# Designing an antibody against a mycobacterial cutinase family protein

How does an antibody grip a surface crowded with carboxylates? Burying these groups strips away their water, a cost that must be repaid with hydrogen bonds or opposite charges. Our target, a cutinase family protein from Mycobacterium avium, poses this problem on a largely helical site.

Target sequence: SPPPADGANDARDHIAEMVDRCPSTRLVLGGFSQGAAAVSMLAGVPPVGQRIGNFGSAPPLDPGLASKIAAVAVFGNPGNRFNTPLSTTGAFAGRAIDLCSDGDPVCVVGGRDRDAHHVYEDPPYPAQAAGFIAGRV

Starting antibody Fv, heavy and light variable domains: VH: EVQLQESGPGLVKPSQSLSLTCTVTGYSITDVFVWNWLRQLPGNKLEWMGYIGYEGETYYNPSLKRRISITRDTSKNQFFLQLNSVTTEDTATYYCARGITGYYERLKYWGQGTSVTVSS VL: DIQMTQTTSSLSASLGDRVTISCRASQDISNKLNWYQQKPDGTVKLLIYYTSKLQSGVPSRFSGSGSGTDYSLTISNLDQDDIATYFCQQYYGSPWTFGGGTKLEIK

A model of the two together, with the target as the first chain:
Amino acid sequence: SPPPADGANDARDHIAEMVDRCPSTRLVLGGFSQGAAAVSMLAGVPPVGQRIGNFGSAPPLDPGLASKIAAVAVFGNPGNRFNTPLSTTGAFAGRAIDLCSDGDPVCVVGGRDRDAHHVYEDPPYPAQAAGFIAGRV
Amino acid sequence: EVQLQESGPGLVKPSQSLSLTCTVTGYSITDVFVWNWLRQLPGNKLEWMGYIGYEGETYYNPSLKRRISITRDTSKNQFFLQLNSVTTEDTATYYCARGITGYYERLKYWGQGTSVTVSS
Amino acid sequence: DIQMTQTTSSLSASLGDRVTISCRASQDISNKLNWYQQKPDGTVKLLIYYTSKLQSGVPSRFSGSGSGTDYSLTISNLDQDDIATYFCQQYYGSPWTFGGGTKLEIK
């Protein structure tokens, strides 16, 4: 699959196009696994310490565009292994929910349950994300 | 829809200042993005002159940096070009344009252009 | 400054033809290249950005390609509405610079 930096750059363009067409828009961002890494780049948070080669590098979202993002929901965020969840770190702190299942090796230090990375389509995760978003739009 | 319209005198004498206004409708100049001035010199020579951003920050083409000033009036949703000490080499069609910034930078919306002749 | 060169200043073609307009940068610009159309009345429209991305509302018969220093715009199935001058523009470095334009005429 393409590196997260490509996803971040494409998302940046889509956000800019949406704001261009509707300046009062309120946007919601979501991301799973490498998609969460892409959202982290938009937030100005490096998704993986010094290993940017596999993820690439992309600039953060312009603050004016970031202000149009009402809520963020990410799942299996690799940044959690570096204590940089989007709920508390970067441009979306305070308006992001960062969901990490028990044992998920992508987002839990010492996680060893590979199946845990693939449960985010199951309860309780969609409801938690939906509830969080609903309170902010 | 975003629309930009240039206005100002079509004739300016050498050594004077050229002043143009860009009037913007359908988008606030204090919302995100950047507001550019460009010109087309004889021979199809398009030149980016500079921009003013939504927070008021300015960036100028180094070739013009001692003569150019870009300002704005946010209450009228207008931004302005001033080019000092003009010569006949400044005769051109002048455009204002809104740029989308970030990784995929581009000039998406352009005014119709206004012709300015510098002549005694 | 990064110089952008369009060696063909004028091009004649027939309706329905496929044409390619070339643009060369004086250095690698990492695909940070846009294409604009200027109609005879002076109005300017963005066609292609970042080498190959089609601006919304632009017909798909316009396409862009290239890398490094060499870029091109292709117009397929030429239409009377395509009579215009086409400019490339780089945004890799400041100042942003344009090519000299290629005027397209329909025979």

Numbering runs sequentially along each chain, and antibody residues are marked heavy or light. The target presents an acidic stretch of Asp10, Asp13, Glu17 and Asp20, with Pro23, Asp62, Gly64, Leu65 and Lys68 completing much of the site.

Every structure and outcome here is a computed prediction, untested by experiment. Each round mutates the current lead, the best design so far, and is compared with it.

## Round 1: heavy F33I, G102A and Y104I

With heavy F33I, G102A and Y104I, predicted binding decreases sharply. In the lead, heavy Phe33 in CDR-H1 rests against target Ala16 and Asp20. In CDR-H3, heavy Gly102 has no steady contact, while heavy Tyr104 touches target Asn9 and Asp13 and hydrogen-bonds to Asp10. The isoleucines remove aromatic surface and a hydroxyl, but the variant cannot be placed reliably, and no single mutation can be blamed.

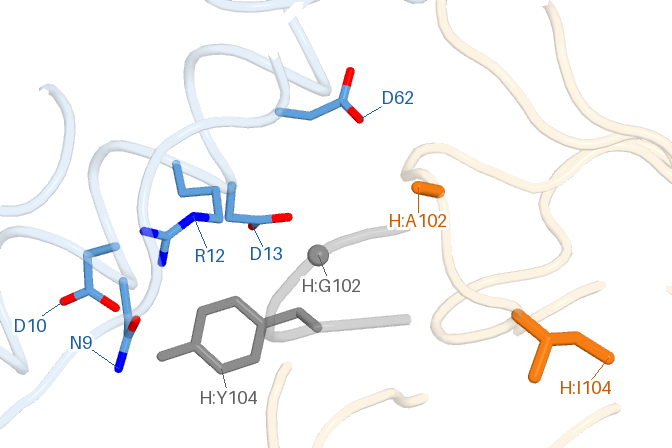
Heavy Y104I and G102A laid onto the lead's pose near target Asn9, Asp10, Arg12, Asp13 and Asp62, with old side chains gray, new ones orange and target residues blue. Dashes in these pictures mark polar contacts in a single prediction; only those that persist from model to model count as bonds in the text.

## Round 2: heavy D31H, G102K and Y104Q

Heavy D31H, G102K and Y104Q are together predicted to be strongly unfavorable for binding. Heavy Asp31 in CDR-H1 forms a salt bridge with target Lys68, which histidine cannot reproduce. Lysine adds bulk at heavy 102, and glutamine removes the ring at heavy 104. No dependable pose emerges to separate these effects.

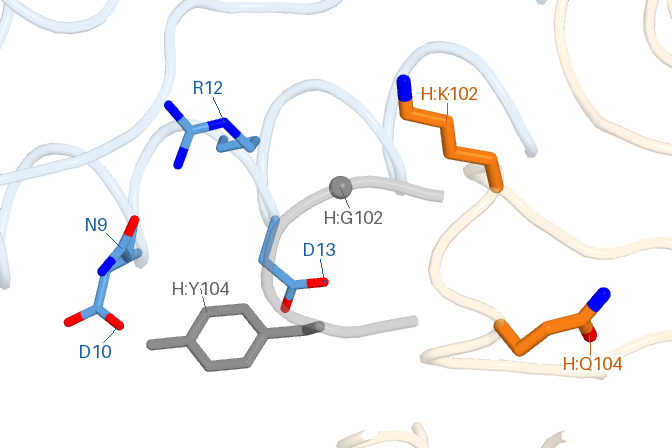
Heavy Y104Q and G102K overlaid on the lead's pose, with target Asn9, Asp10, Arg12 and Asp13.

## Round 3: light Y49K

When light Y49K enters the lead, predicted binding declines. Light Tyr49, a framework residue, lies against target Asp13 and hydrogen-bonds to it. Lysine offers a complementary charge, yet the complex becomes uncertain, suggesting that charge cannot replace the ring's fit here.

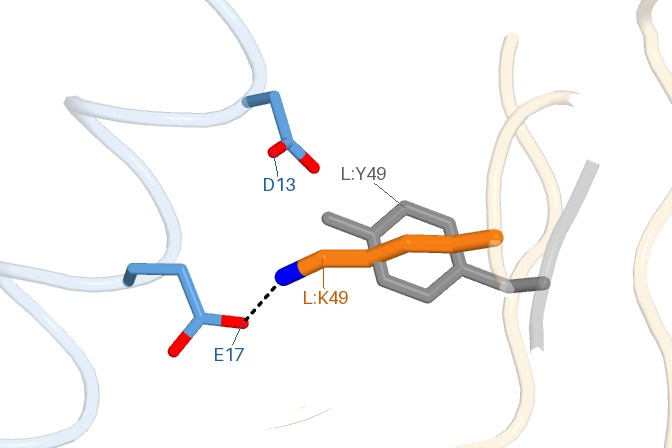
Light Y49K beside target Asp13 and Glu17.

## Round 4: light Y49H

Modelled binding with light Y49H worsens greatly, and no convincing pose remains. Histidine keeps a ring but has less reach toward target Asp13. Together with the lysine result, this suggests that tyrosine's particular size and shape suit the position.

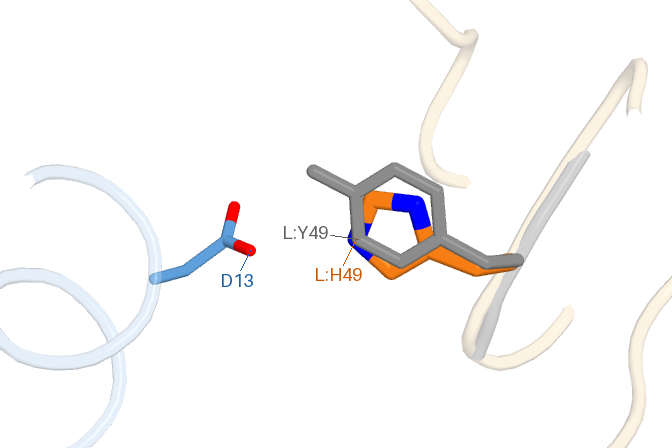
Light Y49H superimposed on the lead's pose near target Asp13.

## Round 5: heavy K108N

Under heavy K108N, predicted affinity moves steeply downward. Heavy Lys108 in CDR-H3 forms salt bridges with target Glu17 and Asp20 and also leans on Asp20. Asparagine is short and neutral, so it probably cannot compensate those carboxylates. The variant has no reliable placement.

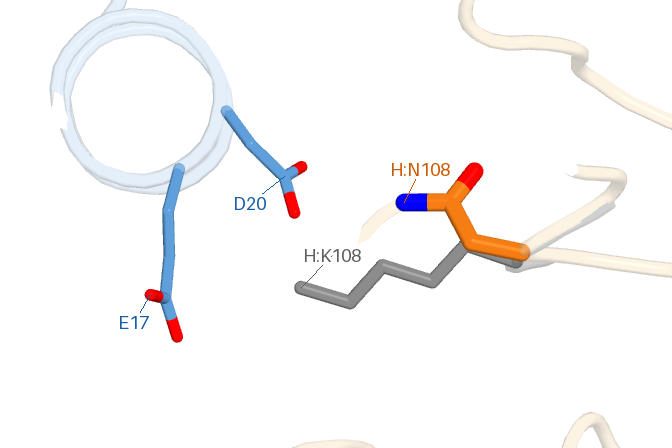
Heavy K108N with target Glu17 and Asp20.

## Round 6: heavy Y54M

Heavy Y54M leaves expected affinity worse. Heavy Tyr54 in CDR-H2 covers target Asp62 and Gly64, hydrogen-bonding to Asp62 and to the Gly64 backbone. Methionine has neither a flat ring nor a hydroxyl, which may explain why the pose is no longer well defined.

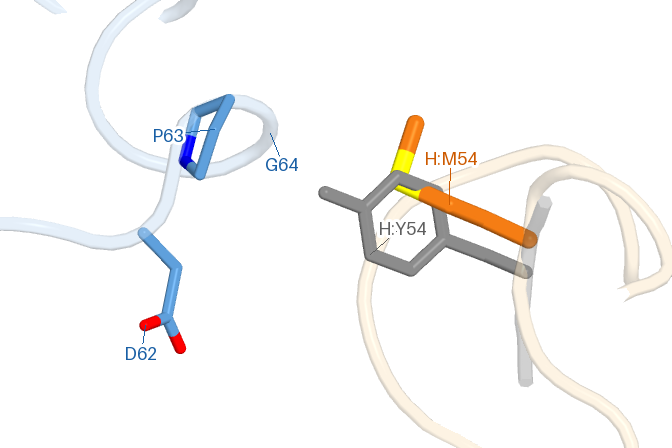
Heavy Y54M near target Asp62, Pro63 and Gly64.

## Round 7: heavy F33H and G102S, light Y49K

Combining heavy F33H and G102S with light Y49K gives a large decrease in predicted binding, with no trustworthy pose. Histidine makes the ring facing target Ala16 more polar, and serine adds a side chain at heavy 102. Light Y49K is unfavorable alone, so we learn little about either heavy mutation.

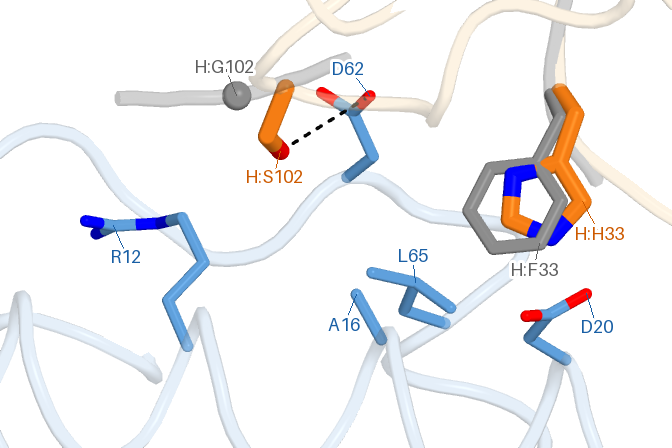
Heavy G102S and F33H with target Arg12, Ala16, Asp20, Asp62 and Leu65.

## Round 8: heavy G99V

Heavy G99V is predicted to be favorable for binding and joins the current lead. Neither glycine nor valine at this CDR-H3 position touches the target steadily. However, neighboring heavy Ile100 now settles against target Asp20, while heavy Lys108 loses its packing there and light Tyr49 loses its hydrogen bond to target Asp13. Valine restricts backbone freedom, so it may help by shaping the loop.

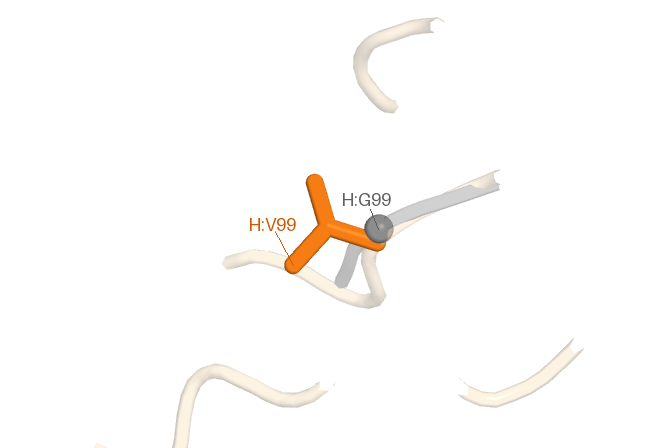
Heavy G99V, with no target residue near enough to draw.

## Round 9: heavy R106Y

When heavy R106Y is introduced, modelled binding declines sharply. Heavy Arg106 in CDR-H3 forms salt bridges with target Asp13 and Glu17, one helical turn apart. Tyrosine can donate a hydrogen bond but carries no charge, a likely reason that the variant finds no secure pose.

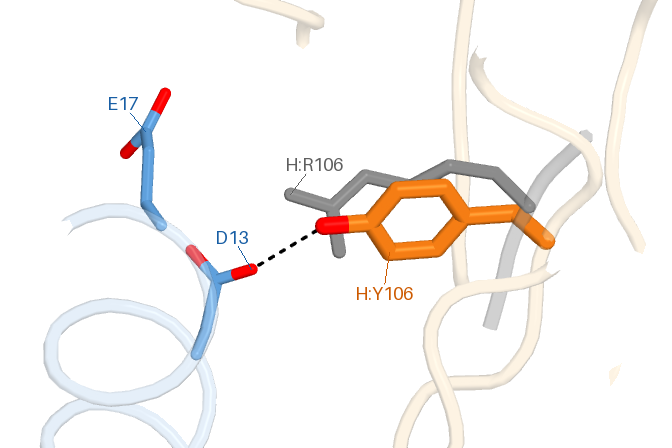
Heavy R106Y beside target Asp13 and Glu17.

## Round 10: heavy Y27M, R106W and Y109V

Predicted binding with heavy Y27M, R106W and Y109V worsens markedly. Heavy Tyr27 in CDR-H1 rests on target Pro23, and heavy Tyr109 in CDR-H3 both packs against and hydrogen-bonds to target Asp20. Both rings disappear along with the charge at heavy 106. The resulting pose is uncertain, and the individual costs are unknown.

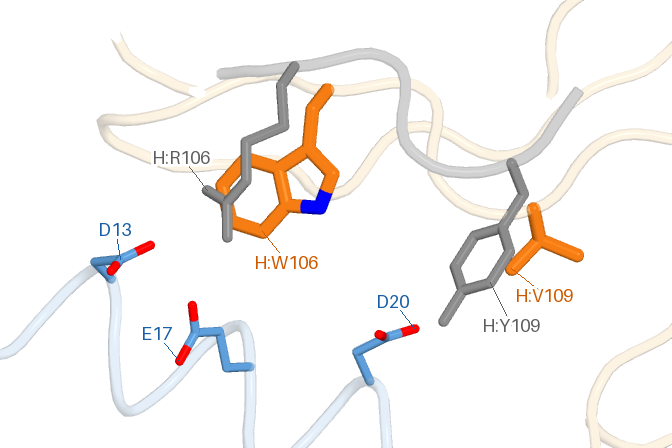
Heavy R106W and Y109V with target Asp13, Glu17 and Asp20.

## Round 11: heavy R106H

Under heavy R106H, computed affinity moves downward. Histidine keeps no steady target contact, so the salt bridges to target Asp13 and Glu17 are lost. Light Tyr49 regains its hydrogen bond to target Asp13, but that appears insufficient. Every replacement tried at heavy 106 is consistent with a need for a long, positive side chain.

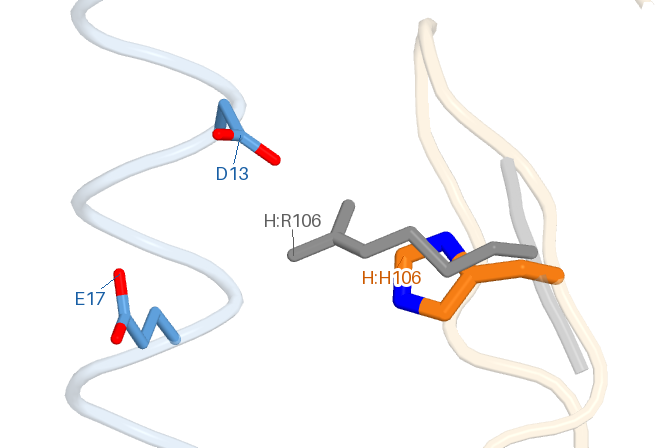
Heavy R106H near target Asp13 and Glu17.

## Round 12: heavy Y54F, Y104N and Y109L

Heavy Y54F, Y104N and Y109L leave expected affinity much worse, and the complex poorly defined. In the lead, these tyrosines hydrogen-bond to target Asp62 and Gly64, to Asp10, and to Asp20, respectively. Losing their hydroxyls could leave polar groups unsatisfied, although the mutations at heavy 104 and 109 also change shape.

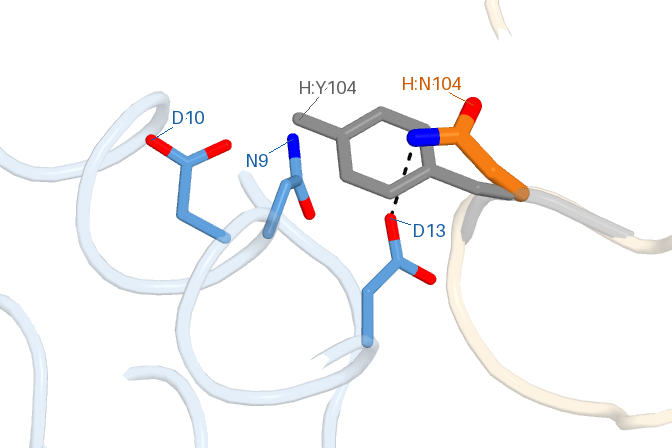
Heavy Y104N with target Asn9, Asp10 and Asp13.

## Round 13: heavy G102F

Heavy G102F produces a large decrease in predicted binding. Heavy Gly102 only grazes target Arg12, and the phenylalanine variant cannot be positioned with confidence. There may be too little room, or the loop may need a backbone conformation that glycine allows. Either reading fits the earlier combinations carrying alanine, lysine or serine here.

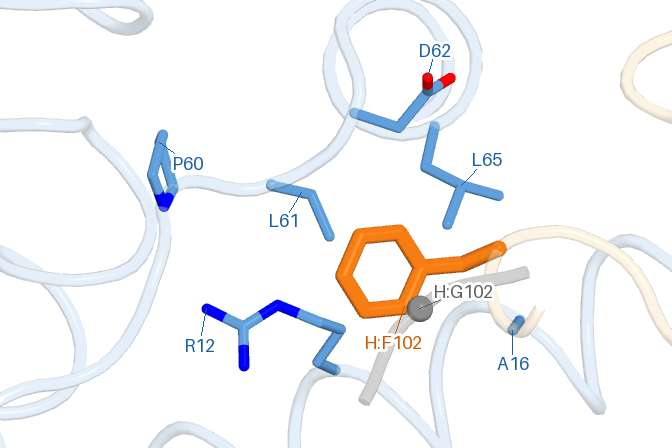
Heavy G102F laid onto the lead's pose among target Arg12, Ala16, Pro60, Leu61, Asp62 and Leu65.

## Round 14: heavy Y27T, Y103W and Y109F

Heavy Y27T, Y103W and Y109F are predicted to be highly unfavorable as a group. Threonine offers less surface to target Pro23. Tryptophan enlarges heavy Tyr103, which touches target Asn9 from CDR-H3, and phenylalanine lacks a hydroxyl for target Asp20. Any of these could contribute, and no reliable pose distinguishes them.

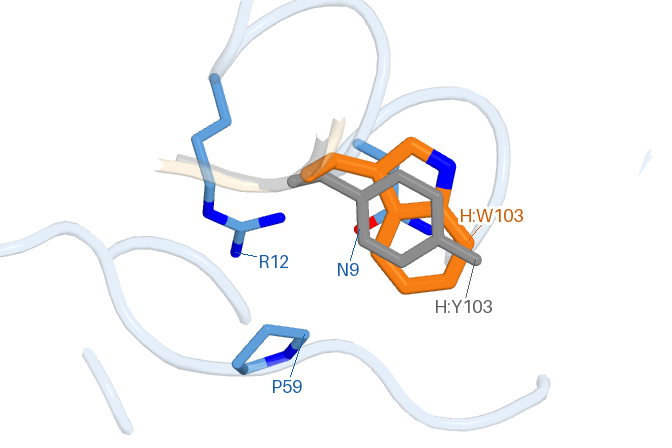
Heavy Y103W overlaid on the lead's pose near target Asn9, Arg12 and Pro59.

## Round 15: heavy V34T

When heavy V34T is introduced, predicted binding improves, and the variant becomes the current lead. This CDR-H1 position makes no steady target contact before or after, so the contacts do not explain the gain. Threonine keeps valine's branched shape while adding a hydroxyl, which might affect local structure.

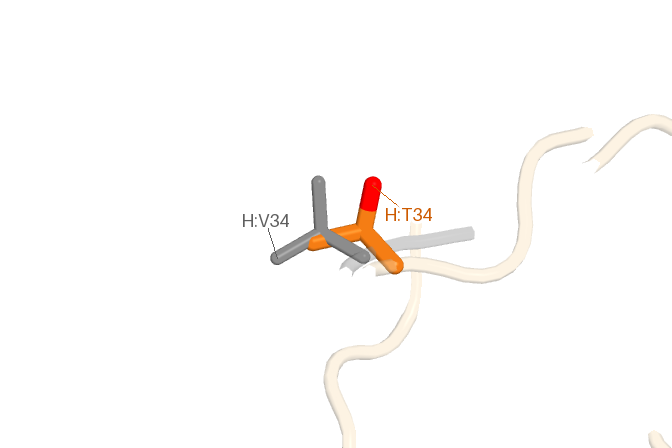
Heavy V34T, with no target residue close enough to show.

## Round 16: heavy F33V

Modelled binding with heavy F33V worsens greatly, leaving no credible pose. Heavy Phe33 now contacts target Leu65 as well as Ala16 and Asp20, and valine is probably too small to span that patch. The earlier isoleucine and histidine combinations also fit a preference for a large, nonpolar ring.

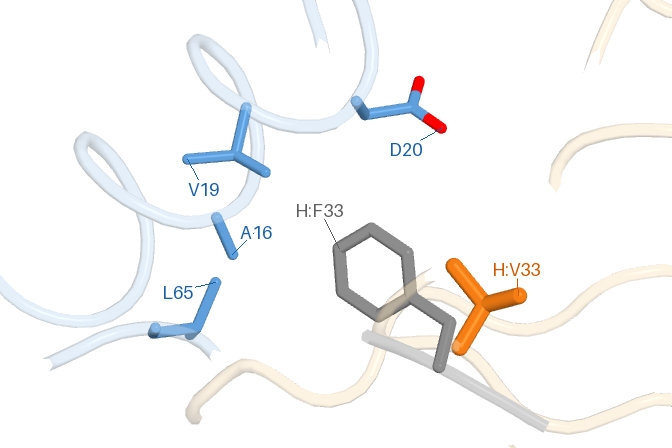
Heavy F33V with target Ala16, Val19, Asp20 and Leu65.

## Round 17: heavy D31N, E55R and Y104R

Under heavy D31N, E55R and Y104R, predicted affinity moves upward, and all three join the lead. Heavy Asn31 exchanges the salt bridge with target Lys68 for hydrogen bonds to Lys68 and the Pro23 backbone. In CDR-H2, heavy Glu55 has no steady contact, whereas heavy Arg55 brushes target Asp62 and Pro63.

Heavy Arg104 keeps the tyrosine's packing on target Asp13 and the hydrogen bond from its own backbone to that residue. It adds salt bridges to target Asp10 and Asp13, while heavy Arg106 gives up its bridge to Asp13. Unlike the isoleucine, glutamine and asparagine tried at heavy 104, arginine complements these carboxylates in charge. The trio also makes the antibody more positive overall, but no mutation can be credited alone.

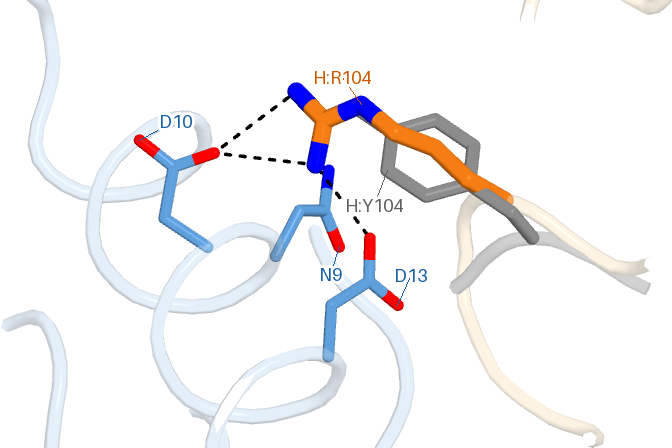
Heavy Y104R beside target Asn9, Asp10 and Asp13.

## The resulting design

The best design overall carries heavy D31N, V34T, E55R, G99V and Y104R. It is predicted to bind far better than the starting antibody, and its modelled interface is moderately confident.

Final sequences: VH: EVQLQESGPGLVKPSQSLSLTCTVTGYSITNVFTWNWLRQLPGNKLEWMGYIGYRGETYYNPSLKRRISITRDTSKNQFFLQLNSVTTEDTATYYCARVITGYRERLKYWGQGTSVTVSS VL: DIQMTQTTSSLSASLGDRVTISCRASQDISNKLNWYQQKPDGTVKLLIYYTSKLQSGVPSRFSGSGSGTDYSLTISNLDQDDIATYFCQQYYGSPWTFGGGTKLEIK

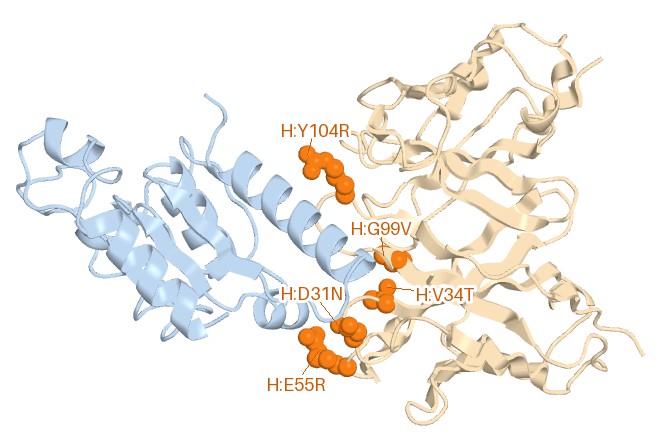
The whole final complex, with the target pale blue, the antibody pale orange and side chains that differ from the start shown as orange spheres.

## What this target wants from a binder

The predictions favor long, positive side chains along the acidic stretch. Heavy Arg104 pairs with target Asp10 and Asp13, heavy Arg106 with Glu17, and heavy Arg98 and Lys108 with Asp20. Single mutations support the charges at heavy 106 and 108, whereas heavy Arg98 is never varied.

Around these charges, they favor aromatic rings: heavy Phe33 over target Ala16 and Asp20, and heavy Tyr54 at target Asp62 and Gly64. Heavy Tyr27, Tyr103 and Tyr109 contact target Pro23, Asn9 and Asp20, respectively, but are changed only in combinations. Heavy Val32 and Ile100 add packing, and heavy Asn31 supplies hydrogen bonds. Behind the contacts, heavy Val99 and Thr34 each appear to help indirectly.

The predictions argue against neutralizing heavy 106 or 108, shrinking heavy Phe33, removing heavy Tyr54 or adding bulk at heavy Gly102. They also disfavor lysine or histidine at light 49 in the starting design, although light Tyr49 has no steady contact in the final model. Even on this acidic surface, a positive charge seems to help only where it fits.